# Nanobody design against a molybdopterin synthase sulfur carrier subunit

Target, the molybdopterin synthase sulfur carrier subunit from Pseudomonadota: MTITVKFFASLREQVGKSEVQIESSDSLTVEQVWTKVCDNAPLPVHILMAVNKEYSKPDVLVQAGDEVAFFPPVTGG

Starting nanobody: DVQLVESGGGVVQPGGSLRLSCVASGYDISYSDVGWYRQAPGKEREKVAHIALFGPTYYADSAKGRFTISRDESKNTVYLQMNSLRPEDTAAYYCRAEFLEDGKAYWGQGTLVTVSS

Predicted complex (target, then binder):
Amino acid sequence: MTITVKFFASLREQVGKSEVQIESSDSLTVEQVWTKVCDNAPLPVHILMAVNKEYSKPDVLVQAGDEVAFFPPVTGG
Amino acid sequence: DVQLVESGGGVVQPGGSLRLSCVASGYDISYSDVGWYRQAPGKEREKVAHIALFGPTYYADSAKGRFTISRDESKNTVYLQMNSLRPEDTAAYYCRAEFLEDGKAYWGQGTLVTVSS
């Protein structure tokens, strides 16, 4: 079972992928998910995140079956 | 190709109801900000309802209590349920979605609503 990780807008180009699957038997924080996918790079302060299509924060726990999204701030649309 | 297609317009009597649909293709409506707009002849286009990315809904004063916007992620569709319709609701109705995928806004073709006795 996997955690699905998605990247949107310009972040897709920065990361080099739009979607990644992470296998984990343990819960990870959203920040740990970022670190695992982005080669230990720190989570940028301006980047927003969502878990299961709800806004989230770096310290929230996720597990296999969850969907995590990272995206830059959306300017008034 | 990204497309929004509205449907559900028609002719109804005052006090009637209609449900408009806005079906997205190409992008996931779950990761979008969607609004319903209308334009009557001789009037400016106005927003009547809005469902924000991941969240809350907003309504114009003219629509509050009568219209409900909702999202059905499994069908990639946003609805506008319109109740207690009045002749002044007669207009072309358009959906507009801004998708996280590319940060751009898209408009549907519109669907006509006519409320007359």
């Amino acid at each position: 079972m996997t955690i699905t990780v998605k990247f949107f807008a310009s972040l897709r180009e920065q990361v080099g992928k739009s979607e990644v699957q992470i296998e984990s038997s343990d819960s990870l924080t959203v920040e740990q998910v970022w670190t695992k996918v982005c080669d230990n790079a720190p989570l940028p302060v301006h980047i927003l995140m969502a878990v299961n299509k709800e806004y989230s924060k770096p310290d929230v726990l996720v597990q296999a079956g969850d969907e995590v999204a990272f995206f830059p701030p959306v300017t008034g649309g | 190709d990204v497309q929004l297609v509205e449907s559900g317009g028609g002719v109804v009597q005052p006090g009637g109801s209609l449900r408009l649909s806005c079906v997205a293709s190409g992008y996931d409506i779950s990761y979008s900000d969607v609004g319903w707009y209308r334009q009557a002849p001789g009037k400016e286009r106005e927003k009547v309802a809005h469902i924000a990315l991941f969240g809350p809904t907003y309504y114009a004063d003219s629509a509050k209590g009568r219209f409900t916007i909702s999202r059905d992620e499994s069908k990639n569709t946003v609805y506008l349920q319109m109740n207690s319709l009045r002749p002044e609701d007669t207009a072309a109705y358009y959906c507009r979605a801004e998708f996280l995928e590319d940060g751009k806004a898209y408009w549907g073709q519109g669907t006509l609503v006519t409320v007359s006795s």

The target site comprised strand residues Phe8, Ala50, Glu67, Ala69 and Phe71, bordered by the Lys53–Tyr55 loop and the C-terminal tail. The binder's Tyr31 (CDR1) lay against target Phe8, Lys53, Glu67 and Ala69, while its Phe54 (CDR2) covered target Ala50, Phe71 and the loop. In CDR3, Leu100 and Glu101 met target Phe8, and framework Glu73 formed a salt bridge with target Lys53.

All complexes were computer models, so every outcome is a prediction rather than a measurement. Numbering is sequential along each chain, not by an antibody scheme. Each step made replacements in the incumbent, the best binder so far.

## 1. Ser30Arg + Asp33Ser

Ser30Arg + Asp33Ser was predicted to bind far worse than the starting design. Binder Ser30 had hydrogen-bonded to target Lys53, whereas Asp33 had no stable contact. The variant could not be placed reliably. Arginine may have repelled the lysine, but the replacements were not separated.

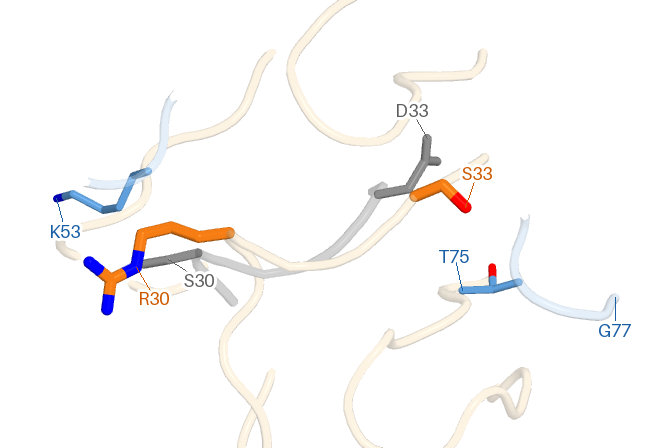
Ser30Arg + Asp33Ser with target Lys53, Thr75 and Gly77, showing old side chains in gray, new ones in orange and target residues in blue. Throughout, dashed lines are the polar contacts of just the one model drawn; a bond that most other predictions lack is treated as absent in the text.

## 2. Leu53His

Leu53His greatly underperformed in silico. The CDR2 leucine had only grazed target Tyr55 and Phe71, yet histidine left the binding mode uncertain. Such light contacts did not explain so large a loss.

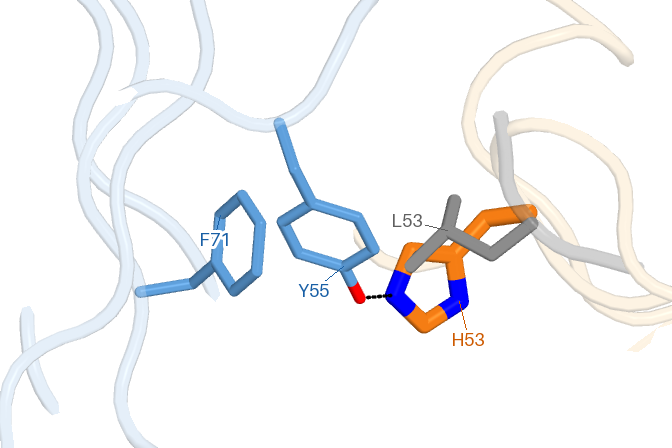
Leu53His with target Tyr55 and Phe71.

## 3. Ser30Gly + Tyr58Asp

Ser30Gly + Tyr58Asp was expected to enhance affinity and became the incumbent. Glycine gave up the hydrogen bond to target Lys53, but binder Asp28 gained a salt bridge to that lysine and binder Glu73 packed against it. Removing the serine may have let these carboxylates approach. Binder position 58 had no lasting contact before or after, though its contribution could not be excluded.

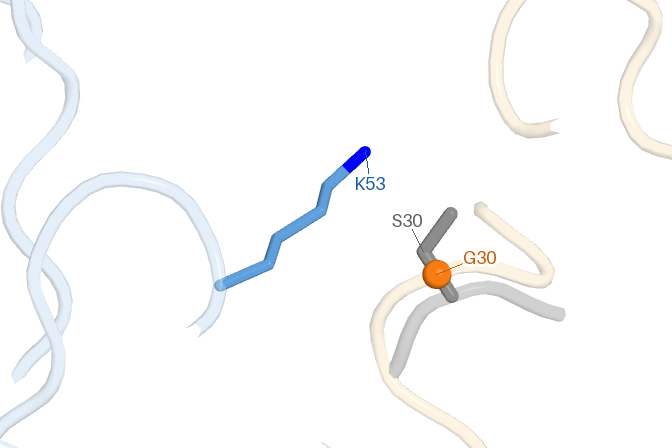
Ser30Gly with target Lys53.

## 4. Tyr31Arg

Tyr31Arg was expected to be a much weaker binder. The tyrosine had packed against target Phe8, Lys53 and Ala69 and hydrogen-bonded to Glu67; with arginine, no dependable complex emerged. Although arginine can pair with glutamate, it probably could not substitute for the ring, and would bring positive charge near the lysine.

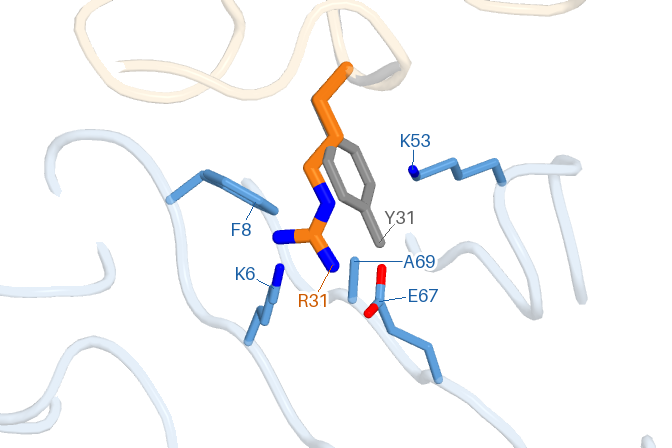
Tyr31Arg laid onto the earlier design's pose, with target Lys6, Phe8, Lys53, Glu67 and Ala69.

## 5. Glu98Tyr + Gly103Met

Glu98Tyr + Gly103Met outperformed the incumbent in silico and was carried forward. Neither CDR3 position had engaged the target consistently. Now Tyr98 rested on target Val74, and Met103 on target Ala9, Pro72 and Val74. Covering this nonpolar patch plausibly helped, though neither replacement could be credited alone.

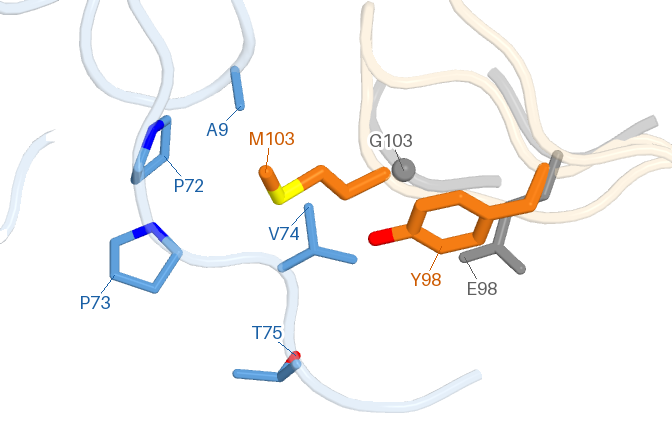
Glu98Tyr + Gly103Met with target Ala9 and Pro72 through Thr75.

## 6. Gly30Ser + Glu101Asp

Gly30Ser + Glu101Asp was predicted to bind about equally well, so the incumbent stayed. Serine regained its hydrogen bond to target Lys53 while binder Asp28 lost its salt bridge, possibly an even trade. Like the incumbent's glutamate, Asp101 touched target Phe8 and hydrogen-bonded to Ala9 and Arg12. Those bonds used the binder's backbone, which may explain why a shorter side chain preserved them.

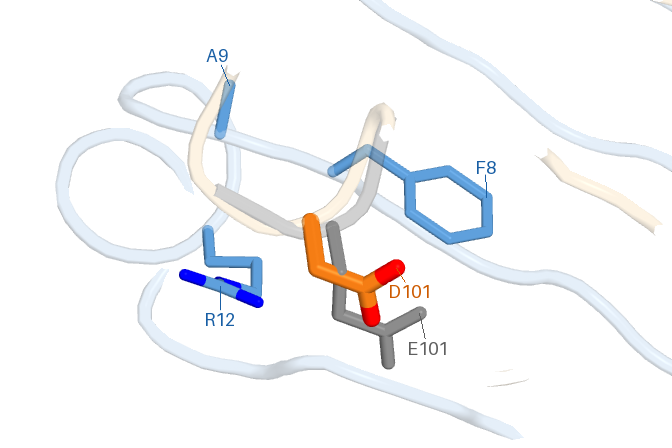
Glu101Asp with target Phe8, Ala9 and Arg12.

## 7. Asp28Pro

Asp28Pro was inferior by the score. Proline removed the salt bridge to target Lys53 and supplied no steady contact in return. Unlike in step 6, no serine hydrogen bond compensated, and proline may also have constrained CDR1.

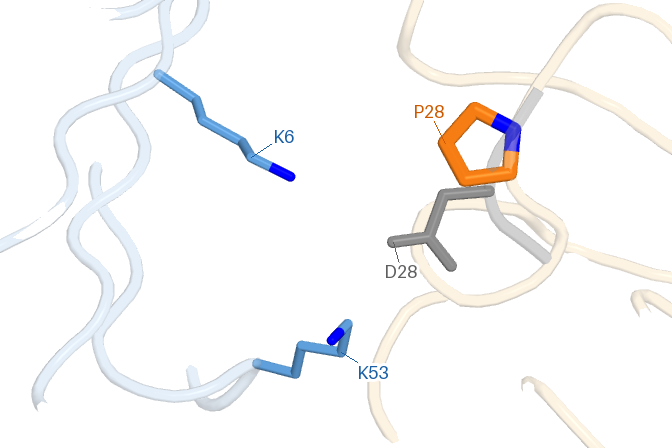
Asp28Pro with target Lys6 and Lys53.

## 8. Asp28Glu + Tyr31Val

Asp28Glu + Tyr31Val was expected to reduce affinity sharply. The model found no convincing placement. Glutamate retained the charge that had paired with target Lys53, whereas valine lacked both tyrosine's ring and its hydroxyl for target Glu67. Given step 4, losing the tyrosine was the likelier cause.

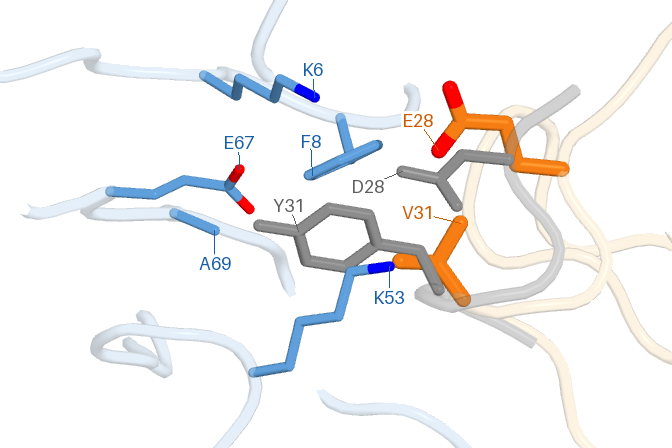
Asp28Glu + Tyr31Val with target Lys6, Phe8, Lys53, Glu67 and Ala69.

## 9. Gly30Ser + Leu100Met

Gly30Ser + Leu100Met was far inferior by the score. Serine again hydrogen-bonded to target Lys53, and methionine kept leucine's contacts with target Phe8 and Phe71. Binder Tyr31 additionally reached Phe71, but binder Glu73 and Tyr98 stopped packing against target Lys53 and Val74, respectively. The pair may have shifted how the nanobody sat.

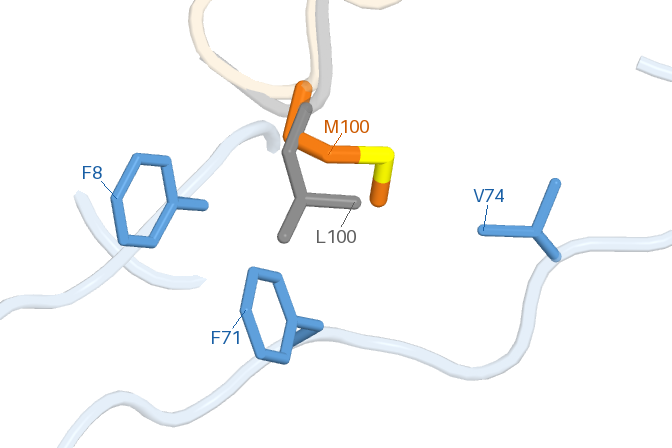
Leu100Met with target Phe8, Phe71 and Val74.

## 10. Phe54Leu + Arg96Gln

With Phe54Leu + Arg96Gln, the nanobody was predicted to bind much worse. Leucine retained target Lys53, Tyr55 and Phe71 but lost Ala50 and Glu54, and glutamine lost arginine's faint contact with target Gly77. Other CDR3 contacts with target Ala9, Pro72 and Val74 also disappeared. Leucine may have underfilled the ring's space, although either replacement could have contributed.

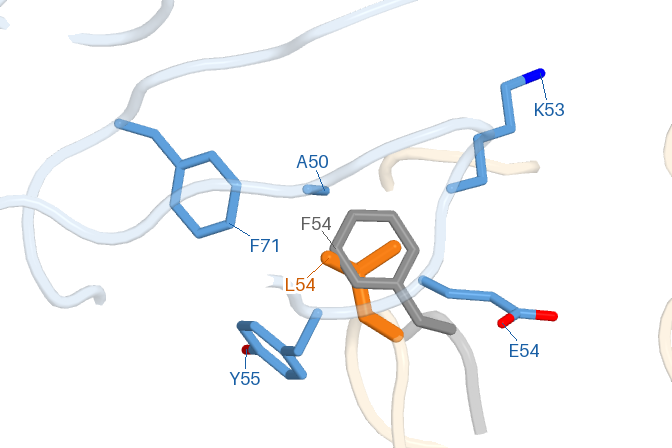
Phe54Leu with target Ala50, Lys53, Glu54, Tyr55 and Phe71.

## 11. Phe54Trp + Leu100Arg

Phe54Trp + Leu100Arg underperformed by a wide margin in silico. Both original residues had leaned on target Phe71, and the variant had no trustworthy orientation. Tryptophan may have been too bulky, or arginine too costly to bury against aromatic rings.

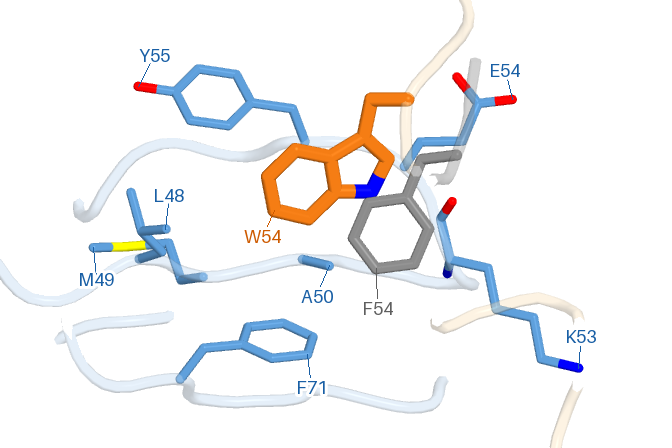
Phe54Trp with target Leu48 through Ala50, Lys53 through Tyr55, and Phe71.

## 12. Gly30Pro + Glu101Leu

A much weaker binder was expected from Gly30Pro + Glu101Leu. Binder Gly30 had brushed target Lys53, and Glu101 had engaged target Phe8, Ala9 and Arg12. The new complex was too uncertain to interpret. Proline might have distorted CDR1, while leucine removed a negative charge near the target arginine.

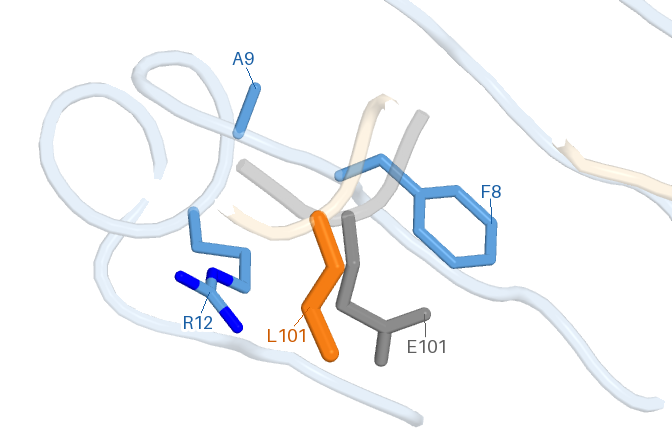
Glu101Leu with target Phe8, Ala9 and Arg12.

## 13. Leu100Met

Leu100Met alone was predicted to bind far worse, enough to account for step 9. Methionine still met target Phe8 and Phe71, and binder Tyr31 again reached Phe71, but binder Tyr98 and Met103 both lost target Val74. Leucine's branched shape seemed to seat CDR3 in a way that flexible methionine did not.

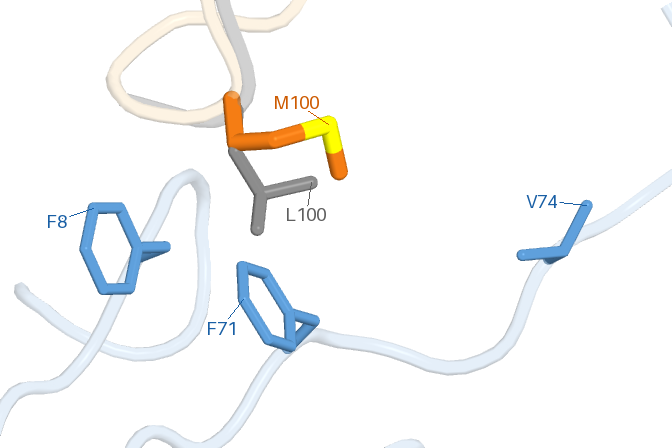
Leu100Met with target Phe8, Phe71 and Val74.

## 14. Leu53His

Leu53His was predicted to bind far better and became the incumbent. Where leucine had skimmed target Tyr55, histidine packed against it and formed a hydrogen bond, as a polar aromatic ring can. Binder Arg96 gained a hydrogen bond to the backbone of target Gly77, and binder Leu100 reached target Val74. These gains apparently outweighed binder Asp28 approaching the like-charged target Glu67.

The same replacement had scored very poorly in step 2. The changes kept from steps 3 and 5 presumably supported an arrangement in which histidine could help.

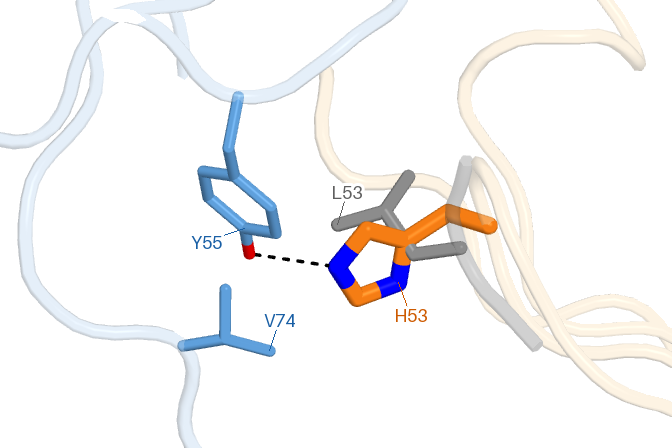
Leu53His with target Tyr55 and Val74.

## 15. Phe54Gln

Phe54Gln was expected to reduce affinity greatly. Glutamine kept target Glu54 and Tyr55 but lost Ala50, Lys53 and Phe71, and binder His53 switched its hydrogen bond from target Tyr55 to the backbone of target Lys53. Consistent with steps 10 and 11, this spot appeared to favor a nonpolar ring of phenylalanine's size.

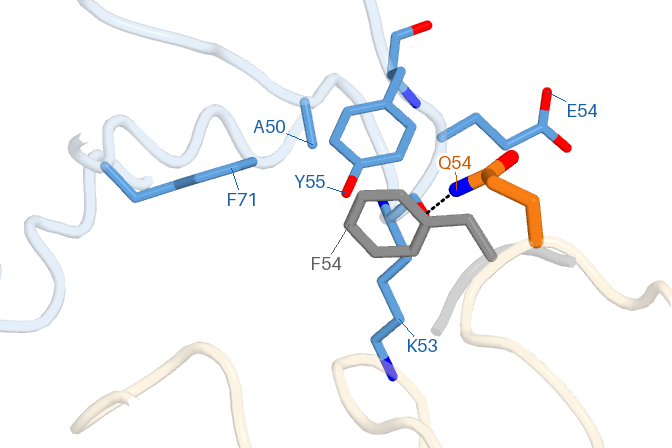
Phe54Gln with target Ala50, Lys53, Glu54, Tyr55 and Phe71.

## 16. Tyr98Leu

By the score, Tyr98Leu was far inferior. In the incumbent, tyrosine now lay along target Thr75, Gly76 and Gly77 and hydrogen-bonded to the Thr75 backbone. Leucine touched only Gly77, while binder Leu100 and Met103 lost target Phe71 and Pro72, respectively. A flat ring bearing a hydroxyl probably suited the tail's exposed backbone better.

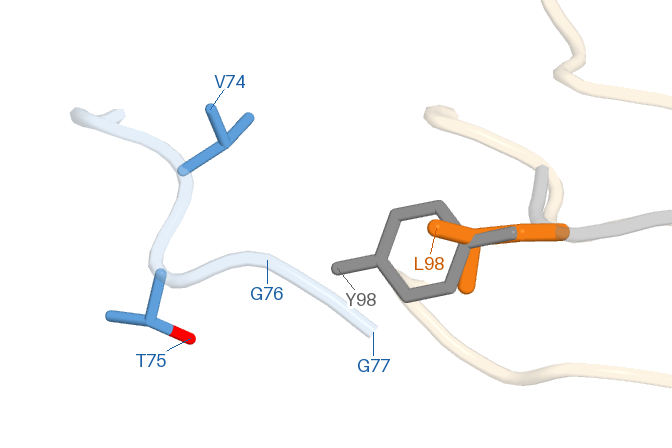
Tyr98Leu with target Val74 through Gly77.

## 17. Tyr27Ala + His53Ile

Tyr27Ala + His53Ile heavily underperformed in silico. Alanine lost a marginal contact with target Arg12. Isoleucine touched target Val74 instead of Tyr55, forfeiting the hydrogen bond, and binder Tyr98 lost target Gly77. Step 14 suggested that removing histidine mattered, but Tyr27Ala was never tested alone.

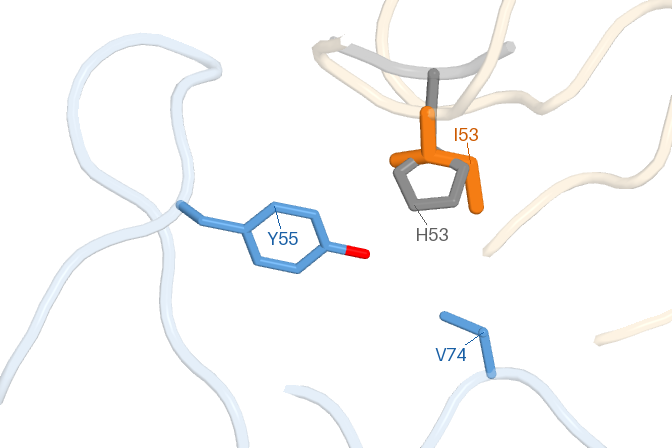
His53Ile with target Tyr55 and Val74.

## The resulting design

The best design came from step 14: DVQLVESGGGVVQPGGSLRLSCVASGYDIGYSDVGWYRQAPGKEREKVAHIAHFGPTDYADSAKGRFTISRDESKNTVYLQMNSLRPEDTAAYYCRAYFLEDMKAYWGQGTLVTVSS

It carried Ser30Gly + Leu53His + Tyr58Asp + Glu98Tyr + Gly103Met and was predicted to bind far better than the start, with a confidently modelled interface.

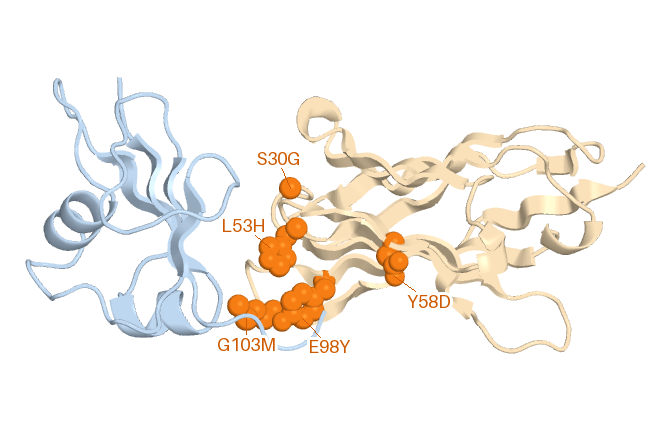
The final complex, with the target pale blue, the binder pale orange and side chains that differ from the start as orange spheres.

## What this target wants from a binder

The predictions favored a closely fitted core of binder Tyr31, Phe54 and Leu100 over the target surface around Phe8 and Phe71. Every variant that altered these three fared much worse, even the conservative Leu100Met.

Around that core, they favored acidic binder residues at 28 and 73 beside target Lys53, with glycine or serine at 30. At binder position 101, either glutamate or aspartate preserved the backbone hydrogen bonds. The target's tail was best covered by aromatic Tyr98 together with nonpolar Met103, with binder Arg96 bonding to its end. Binder His53 supplied a hydrogen-bonding ring for target Tyr55, but helped only once the earlier replacements were present.

The predictions argued against resizing the core side chains or making them charged or more polar, placing proline at the CDR1 positions tried, and exchanging Tyr98 or His53 for aliphatic residues in the finished interface.